Changing a nanobody against a DUF2917 domain

A leucine on one strand of the target, with an acidic glutamate next to it, lay in the middle of the site covered by this nanobody. The target was a DUF2917 domain-containing protein from an unclassified Roseateles. Nothing here was measured: all structures and effects on binding are predictions.

Target sequence: MNTASIDAQELALPRRGPVQHLDCEAGAAAELLVLEGRVWLTREGWLDDHFLAAGERWTVAGPARLHVSADGGDAALLALRRRSG

Starting nanobody, numbered sequentially and not by an antibody scheme: EVQLVESGGGLVQPGGSLRLSCAASGVTSRKNAWGWFRQAPGKGREFVATHTYLDGGPRTNYADSVKGRFTISRDNAGNSVYLQMNSLRAEDTAVYYCLFLERLDPVLGRVKEYWGQGTQVTVSS

Modelled complex:
């Protein structure tokens, strides 16, 4: 029996691409894992900027709206995992 | 259903080499993402290396602590990933985990995330 799989979403952030939005509903959580490149991340309504490099994780409890884009002049790739409850 | 099988860990002296393997069975897509992470006792899981595809081509990334010593690669069929570890040091001692992201729907970005059971690497005299 393999290790249990986790449903997730892969999100490619193009070089110089638009800021993309990720929503996390109340009662849920989201975890981001950066696979390639560097990601600039902010949370709507909050002043903190977060810069994530390959291998780094970031987690938030909903409700939240996140803004993500590639940072550093190259494309980025991340995996997004959501959990209800 | 994908199943991951990790192998290649063991006990090795400082300066030695090991090659870790992770094989995925049941894979239907060729441009999946792979990674190696490690966890030493009392520490969090640490990034080691990734092999991904972005902008139409393969990409590799390494943690600074392993650059020049470790090489991630995969076989031509895309069913296995390897970590060649050279010039091993005591601080490389950890359980090494294979990460596999199987791409299910490239339009929606839907993937399944798999982690291996881990293989122990011990670098000691």
């Amino acid at each position: 029996m393999n290790t249990a799989s986790i449903d997730a979403q892969e999100l490619a952030l193009p070089r110089r691409g638009p800021v993309q939005h990720l929503d996390c509903e109340a009662g849920a959580a989201a975890e981001l894992l950066v696979l390639e490149g560097r990601v600039w991340l902010t949370r709507e309504g909050w002043l903190d900027d977060h810069f994530l490099a390959a291998g780094e994780r970031w987690t938030v409890a909903g409700p939240a709206r996140l803004h993500v884009s590639a940072d550093g002049g190259d494309a980025a790739l991340l995996a997004l995992r959501r959990r209800s409850g | 259903e994908v199943q991951l099988v990790e192998s290649g860990g063991g006990l090795v002296q400082p300066g030695g080499s090991l090659r870790l393997s992770c094989a995925a069975s049941g894979v239907t897509s060729r441009k999946n993402a792979w990674g190696w992470f490690r966890q030493a006792p009392g520490k969090g899981r640490e990034f080691v290396a990734t092999h991904t595809y972005l902008d139409g081509g393969p990409r590799t990334n390494y943690a600074d602590s392993v650059k020049g010593r470790f090489t991630i690669s995969r076989d031509n069929a895309g069913n296995s990933v390897y970590l060649q570890m050279n010039s091993l040091r005591a601080e490389d001692t950890a359980v090494y985990y294979c990460l596999f992201l199987e791409r299910l729907d490239p339009v929606l970005g839907r993937v399944k995330e798999y982690w291996g059971q881990g293989t122990q690497v011990t670098v000691s005299s």

That leucine was target L35. The nanobody's CDR2 lay against it and against target E36 and L77, while CDR3 ran along the target's N-terminal strand, making backbone hydrogen bonds to I6, A8 and E10. Each mutant was built on, and compared with, the current lead, the best design up to that point.

As I read the prediction, T52→V in CDR2 was a gain for binding. The threonine had rested against target L35 and L77; the valine touched E36 and L77. Replacing a hydroxyl with a methyl probably suited this largely nonpolar spot without adding much bulk. This mutant became the current lead.

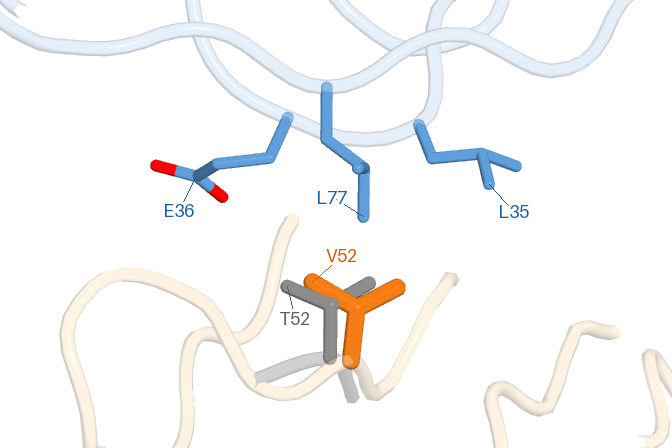
T52→V near target L35, E36 and L77, with the old side chain gray, the new one orange and target residues blue. The close-ups each come from a single predicted structure, whose polar contacts are dashed; the description keeps to bonds found in a majority of the models.

L101→V with Y114→H, both in CDR3, raised a flag for a predicted affinity loss. The shorter valine hardly reached target L35, and the histidine kept target S5 but let go of T3. Nanobody E113 also lost its packing against target I6. Either change could have been responsible, and neither was kept.

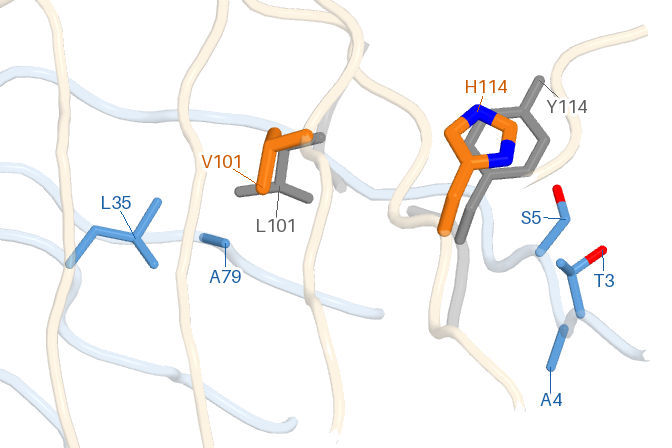
Y114→H and L101→V with target T3, S5 and L35.

The mutant combining V52→Q in CDR2 with L108→S and K112→L in CDR3, modelled with the target, seemed a far weaker binder. It had no reliable placement, so its contacts could not be read. It put a longer polar side chain beside target L77 and removed the charge that had paired with target D7, both plausible costs.

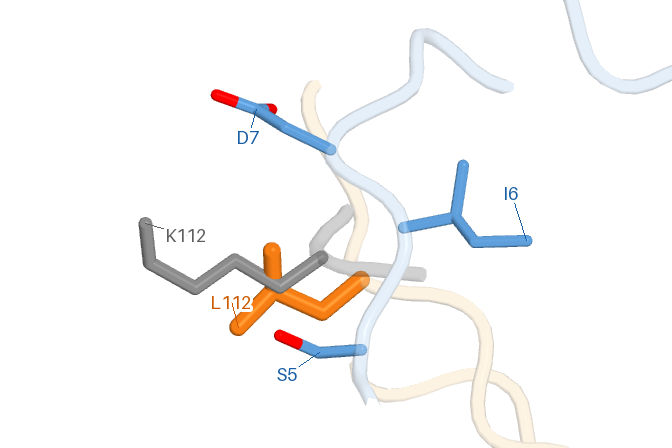
K112→L beside target S5, I6 and D7.

To my eye, V111→Y in CDR3 was a large predicted loss for binding. The valine had hydrogen-bonded through its backbone to target A8 and nestled against A8, Q9 and E10. With tyrosine, no convincing complex formed, perhaps because the ring crowded the paired strands.

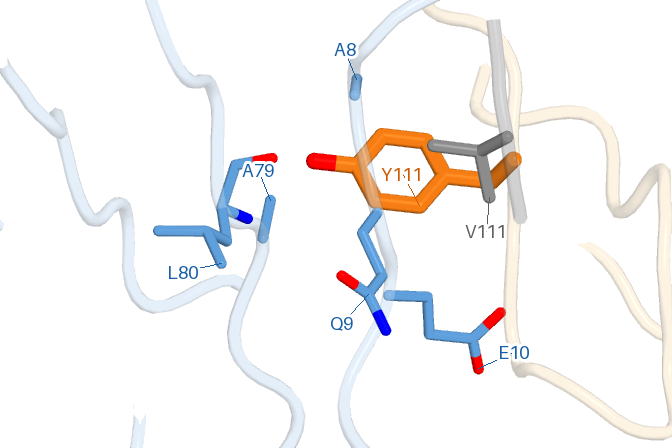
V111→Y near target A8, Q9 and E10.

L54→P in CDR2, with R103→Y and R110→N in CDR3, drew a flag for a steep drop in predicted affinity. The binding geometry became uncertain. The leucine had lain against target E36, A75, A76 and L77, and R103 had formed a salt bridge with target E10, whereas R110 only grazed target A8. Proline's rigid backbone or the lost charge pair may have been to blame.

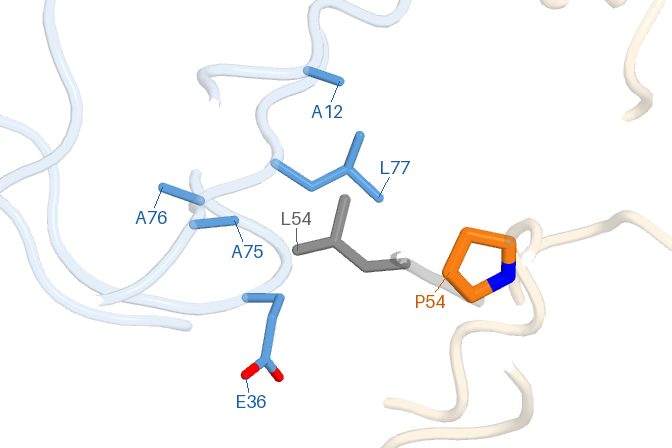
L54→P laid onto the earlier design's pose, near target E36, A75, A76 and L77.

With R30→S in CDR1 and R103→K in CDR3, the modelled nanobody appeared to bind more strongly. Position 30 had no lasting target contact before or after. The lysine kept the salt bridge to target E10 without the arginine's packing, and nanobody V52 now also met target L35. These small shifts did not clearly explain the gain. Both changes entered the current lead.

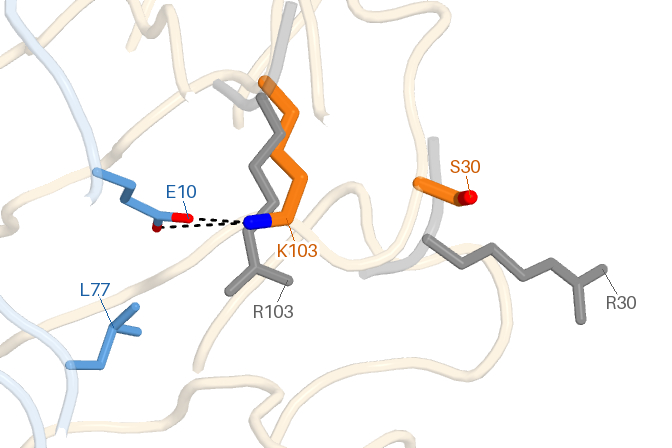
R103→K and R30→S with target E10 and L77.

The way I saw it, V111→F was a large loss for predicted binding. As with tyrosine, the valine's hold on target A8 to E10 gave way to an unresolved placement. Phenylalanine lacks tyrosine's hydroxyl, so the bulky ring itself was the likely problem.

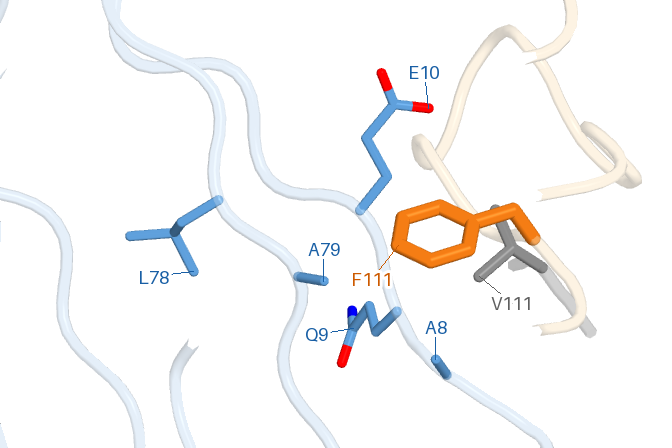
V111→F near target A8, Q9 and E10.

V52→Y with G109→R in CDR3 was flagged for a major predicted affinity loss, with no dependable complex. The valine had sat among target L35, E36 and L77, where a ring might not fit. The glycine had hydrogen-bonded to the backbone of target E10, possibly in a conformation that a side chain would strain.

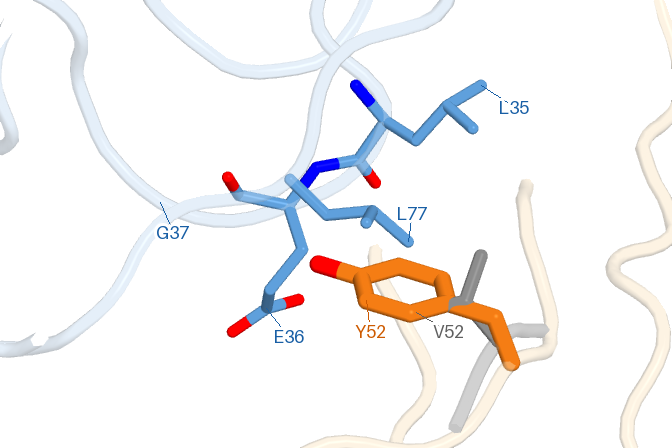
V52→Y laid onto the earlier design's pose, near target L35, E36 and L77.

The Y114→E mutant came out of modelling as an apparently weaker binder. In the current lead, the tyrosine spread over target T3, A4 and S5. Glutamate touched only S5, and although it added a hydrogen bond there, that seemed a poor trade for the ring's broad coverage.

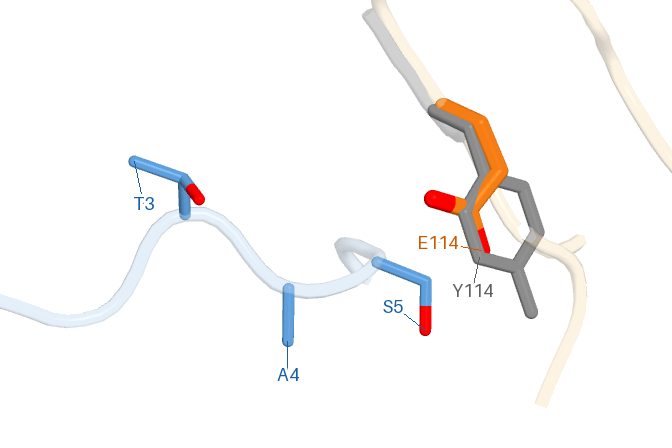
Y114→E beside target T3, A4 and S5.

I read T50→K in CDR2 as a large predicted setback for binding. The threonine had hydrogen-bonded to the backbone of target L35, and the mutant could not be placed with confidence. A long, charged side chain probably had no room so close to the target's strand.

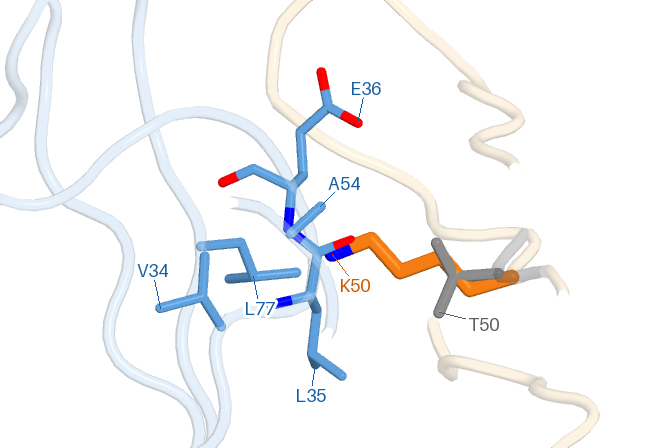
T50→K laid onto the earlier design's pose, near target L35, E36 and A54.

The flag on E113→Y in CDR3 was for a predicted loss of affinity. Tyrosine preserved the backbone hydrogen bond and packing with target I6 and added contact with A8. However, the glutamate's salt bridge to target R81 disappeared, as did the one between neighboring K112 and target D7. The charge pairs were apparently worth more than the added packing.

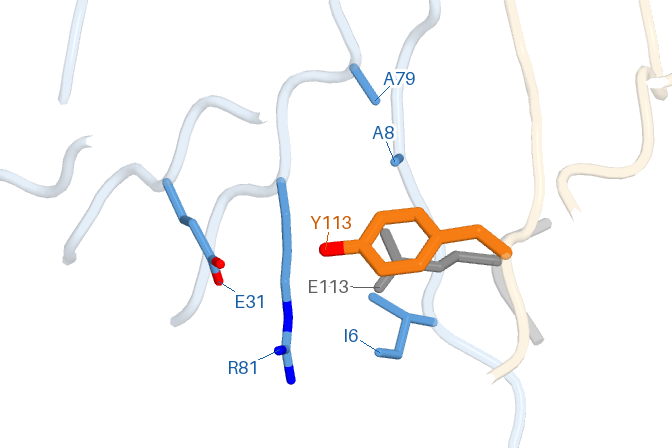
E113→Y near target I6, A8 and R81.

The mutant carrying A33→P in CDR1 with L101→F and V111→M in CDR3 looked like a stronger binder when modelled. Proline pressed against target L35, which alanine had only brushed. Phenylalanine kept L35 and extended to target A79. Methionine retained the backbone bond to target A8 and the packing with A8 and E10, though not Q9; its flexible chain may have fitted where rings had not. Fuller nonpolar packing plausibly helped, but no single change could be credited. All three joined the current lead.

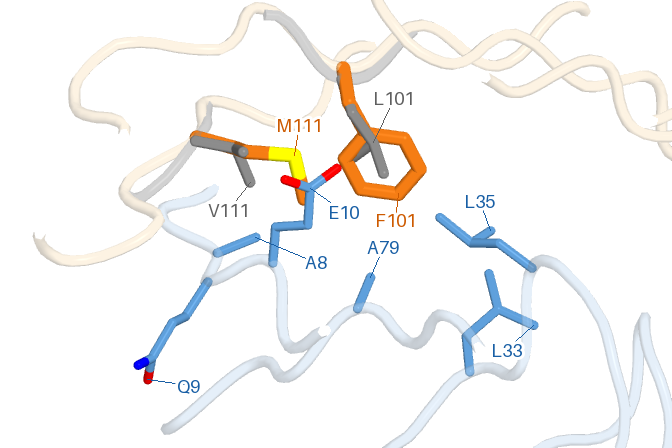
V111→M and L101→F with target A8, E10, L35 and A79.

By my reading, V52→S with K103→R was a predicted loss for binding. Serine scarcely reached target L35, E36 or L77, and nanobody R59 lost its salt bridge to E36. Arginine still paired with target E10, so the contacts pointed more toward the smaller residue at 52, although the two changes were not separated.

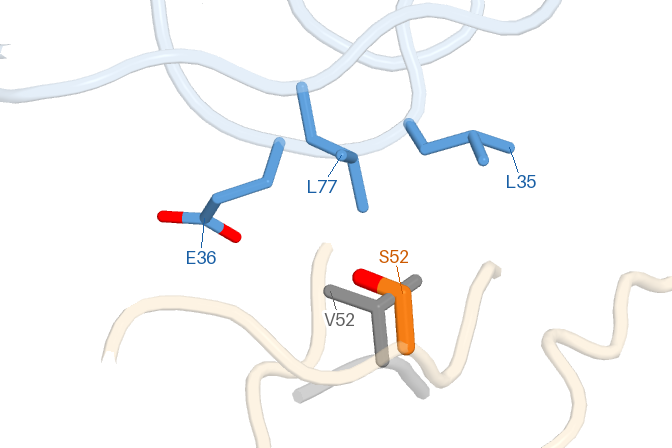
V52→S near target L35, E36 and L77.

V52→I and R59→H in CDR2, with Y114→F, earned a flag for lower predicted affinity. Isoleucine touched the same target residues as valine. Histidine replaced the salt bridge to target E36 with a hydrogen bond, and phenylalanine kept target S5 but lost T3. Either of those weakened contacts could have contributed.

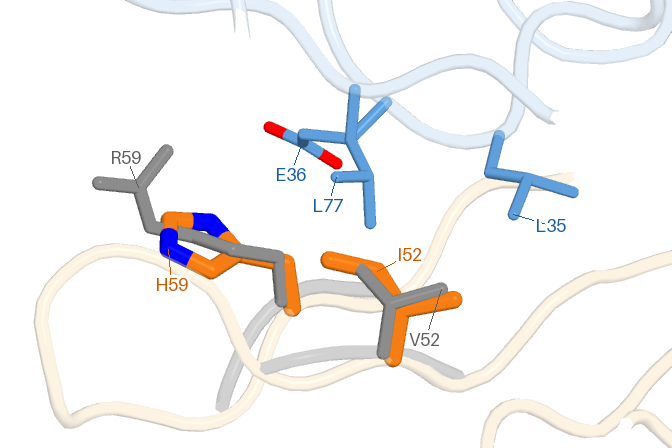
V52→I and R59→H with target L35, E36 and L77.

Modelled on the target, the V52→G and F101→V mutant seemed a much weaker binder. Glycine left only a glancing contact with target E36, and valine held L35 but fell short of A79. Nanobody L54 also lost target L77, and R59 lost E36. New backbone hydrogen bonds appeared elsewhere but evidently did not make up for the thinner packing.

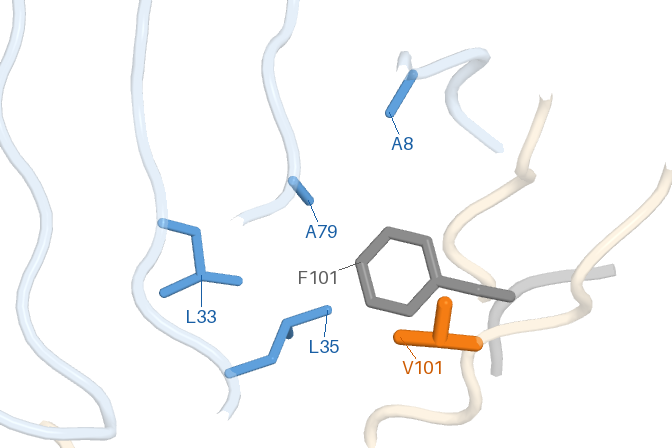
F101→V near target L33, L35 and A79.

I took D55→E in CDR2 with F101→I as a large predicted loss for binding. The longer glutamate reached target A75 but brought its negative charge close to target D74. Isoleucine touched target L35 but not A79, while nanobody V52 lost target L77 and N61 lost its bond to the L35 backbone. Repulsion and poorer filling may both have mattered.

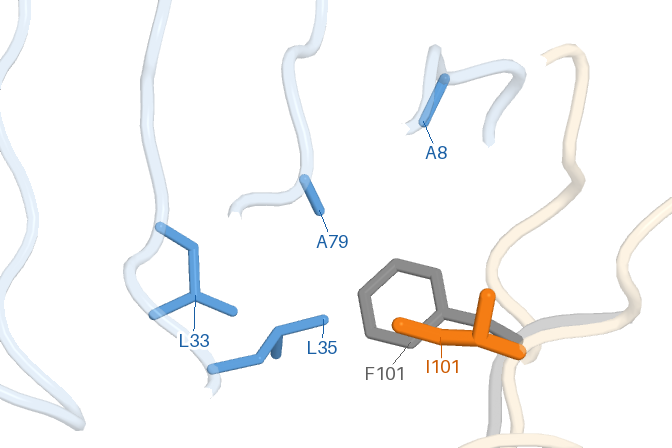
F101→I near target L33, L35 and A79.

L99→F with Y114→R, both in CDR3, was flagged for a sharp fall in predicted affinity. Position 99 merely went from skimming target L33 to skimming L35. Arginine made no stable contact where tyrosine had covered target T3 and S5, and nanobody F37 and E113 lost their packing against target L33 and I6, respectively. The current lead stood.

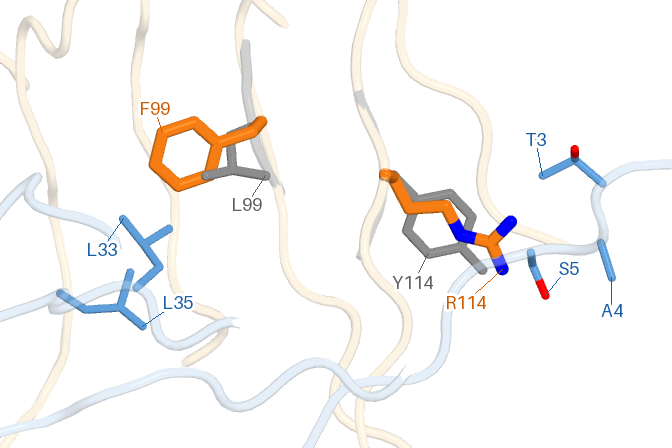
Y114→R and L99→F with target T3, S5, L33 and L35.

The best design overall carried R30→S, A33→P, T52→V, L101→F, R103→K and V111→M. It was predicted to bind far better than the starting nanobody, with a confidently modelled interface.

Final nanobody: EVQLVESGGGLVQPGGSLRLSCAASGVTSSKNPWGWFRQAPGKGREFVATHVYLDGGPRTNYADSVKGRFTISRDNAGNSVYLQMNSLRAEDTAVYYCLFFEKLDPVLGRMKEYWGQGTQVTVSS

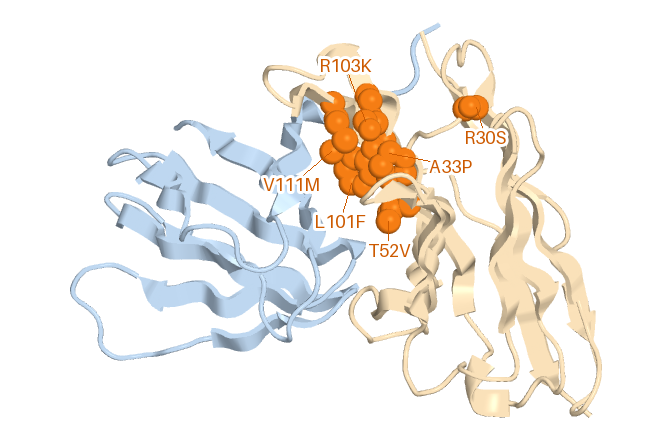
The whole final complex, with the target pale blue, the nanobody pale orange and side chains that differ from the start as orange spheres.

Against this target, the predictions favored well-fitted nonpolar packing around L35, L77 and A79. The nanobody supplied it with valine at 52, leucine at 54, and proline at 33 together with phenylalanine at 101, while a compact threonine at 50 bonded to the L35 backbone. Along the target's N-terminal strand, they favored backbone pairing through nanobody positions 109, 111 and 113, with valine or methionine at 111 and tyrosine at 114 covering target T3 and S5. Opposite charges completed the interface: nanobody R59 with target E36, K103 with E10, K112 with D7 and E113 with R81.

The predictions disfavored aromatic rings at nanobody position 111, lysine at 50, glutamate at 114 and tyrosine in place of E113. With less certainty, because these changes came alongside others, they also argued against shrinking or greatly enlarging 52, shrinking 101 and bringing an acidic side chain close to target D74.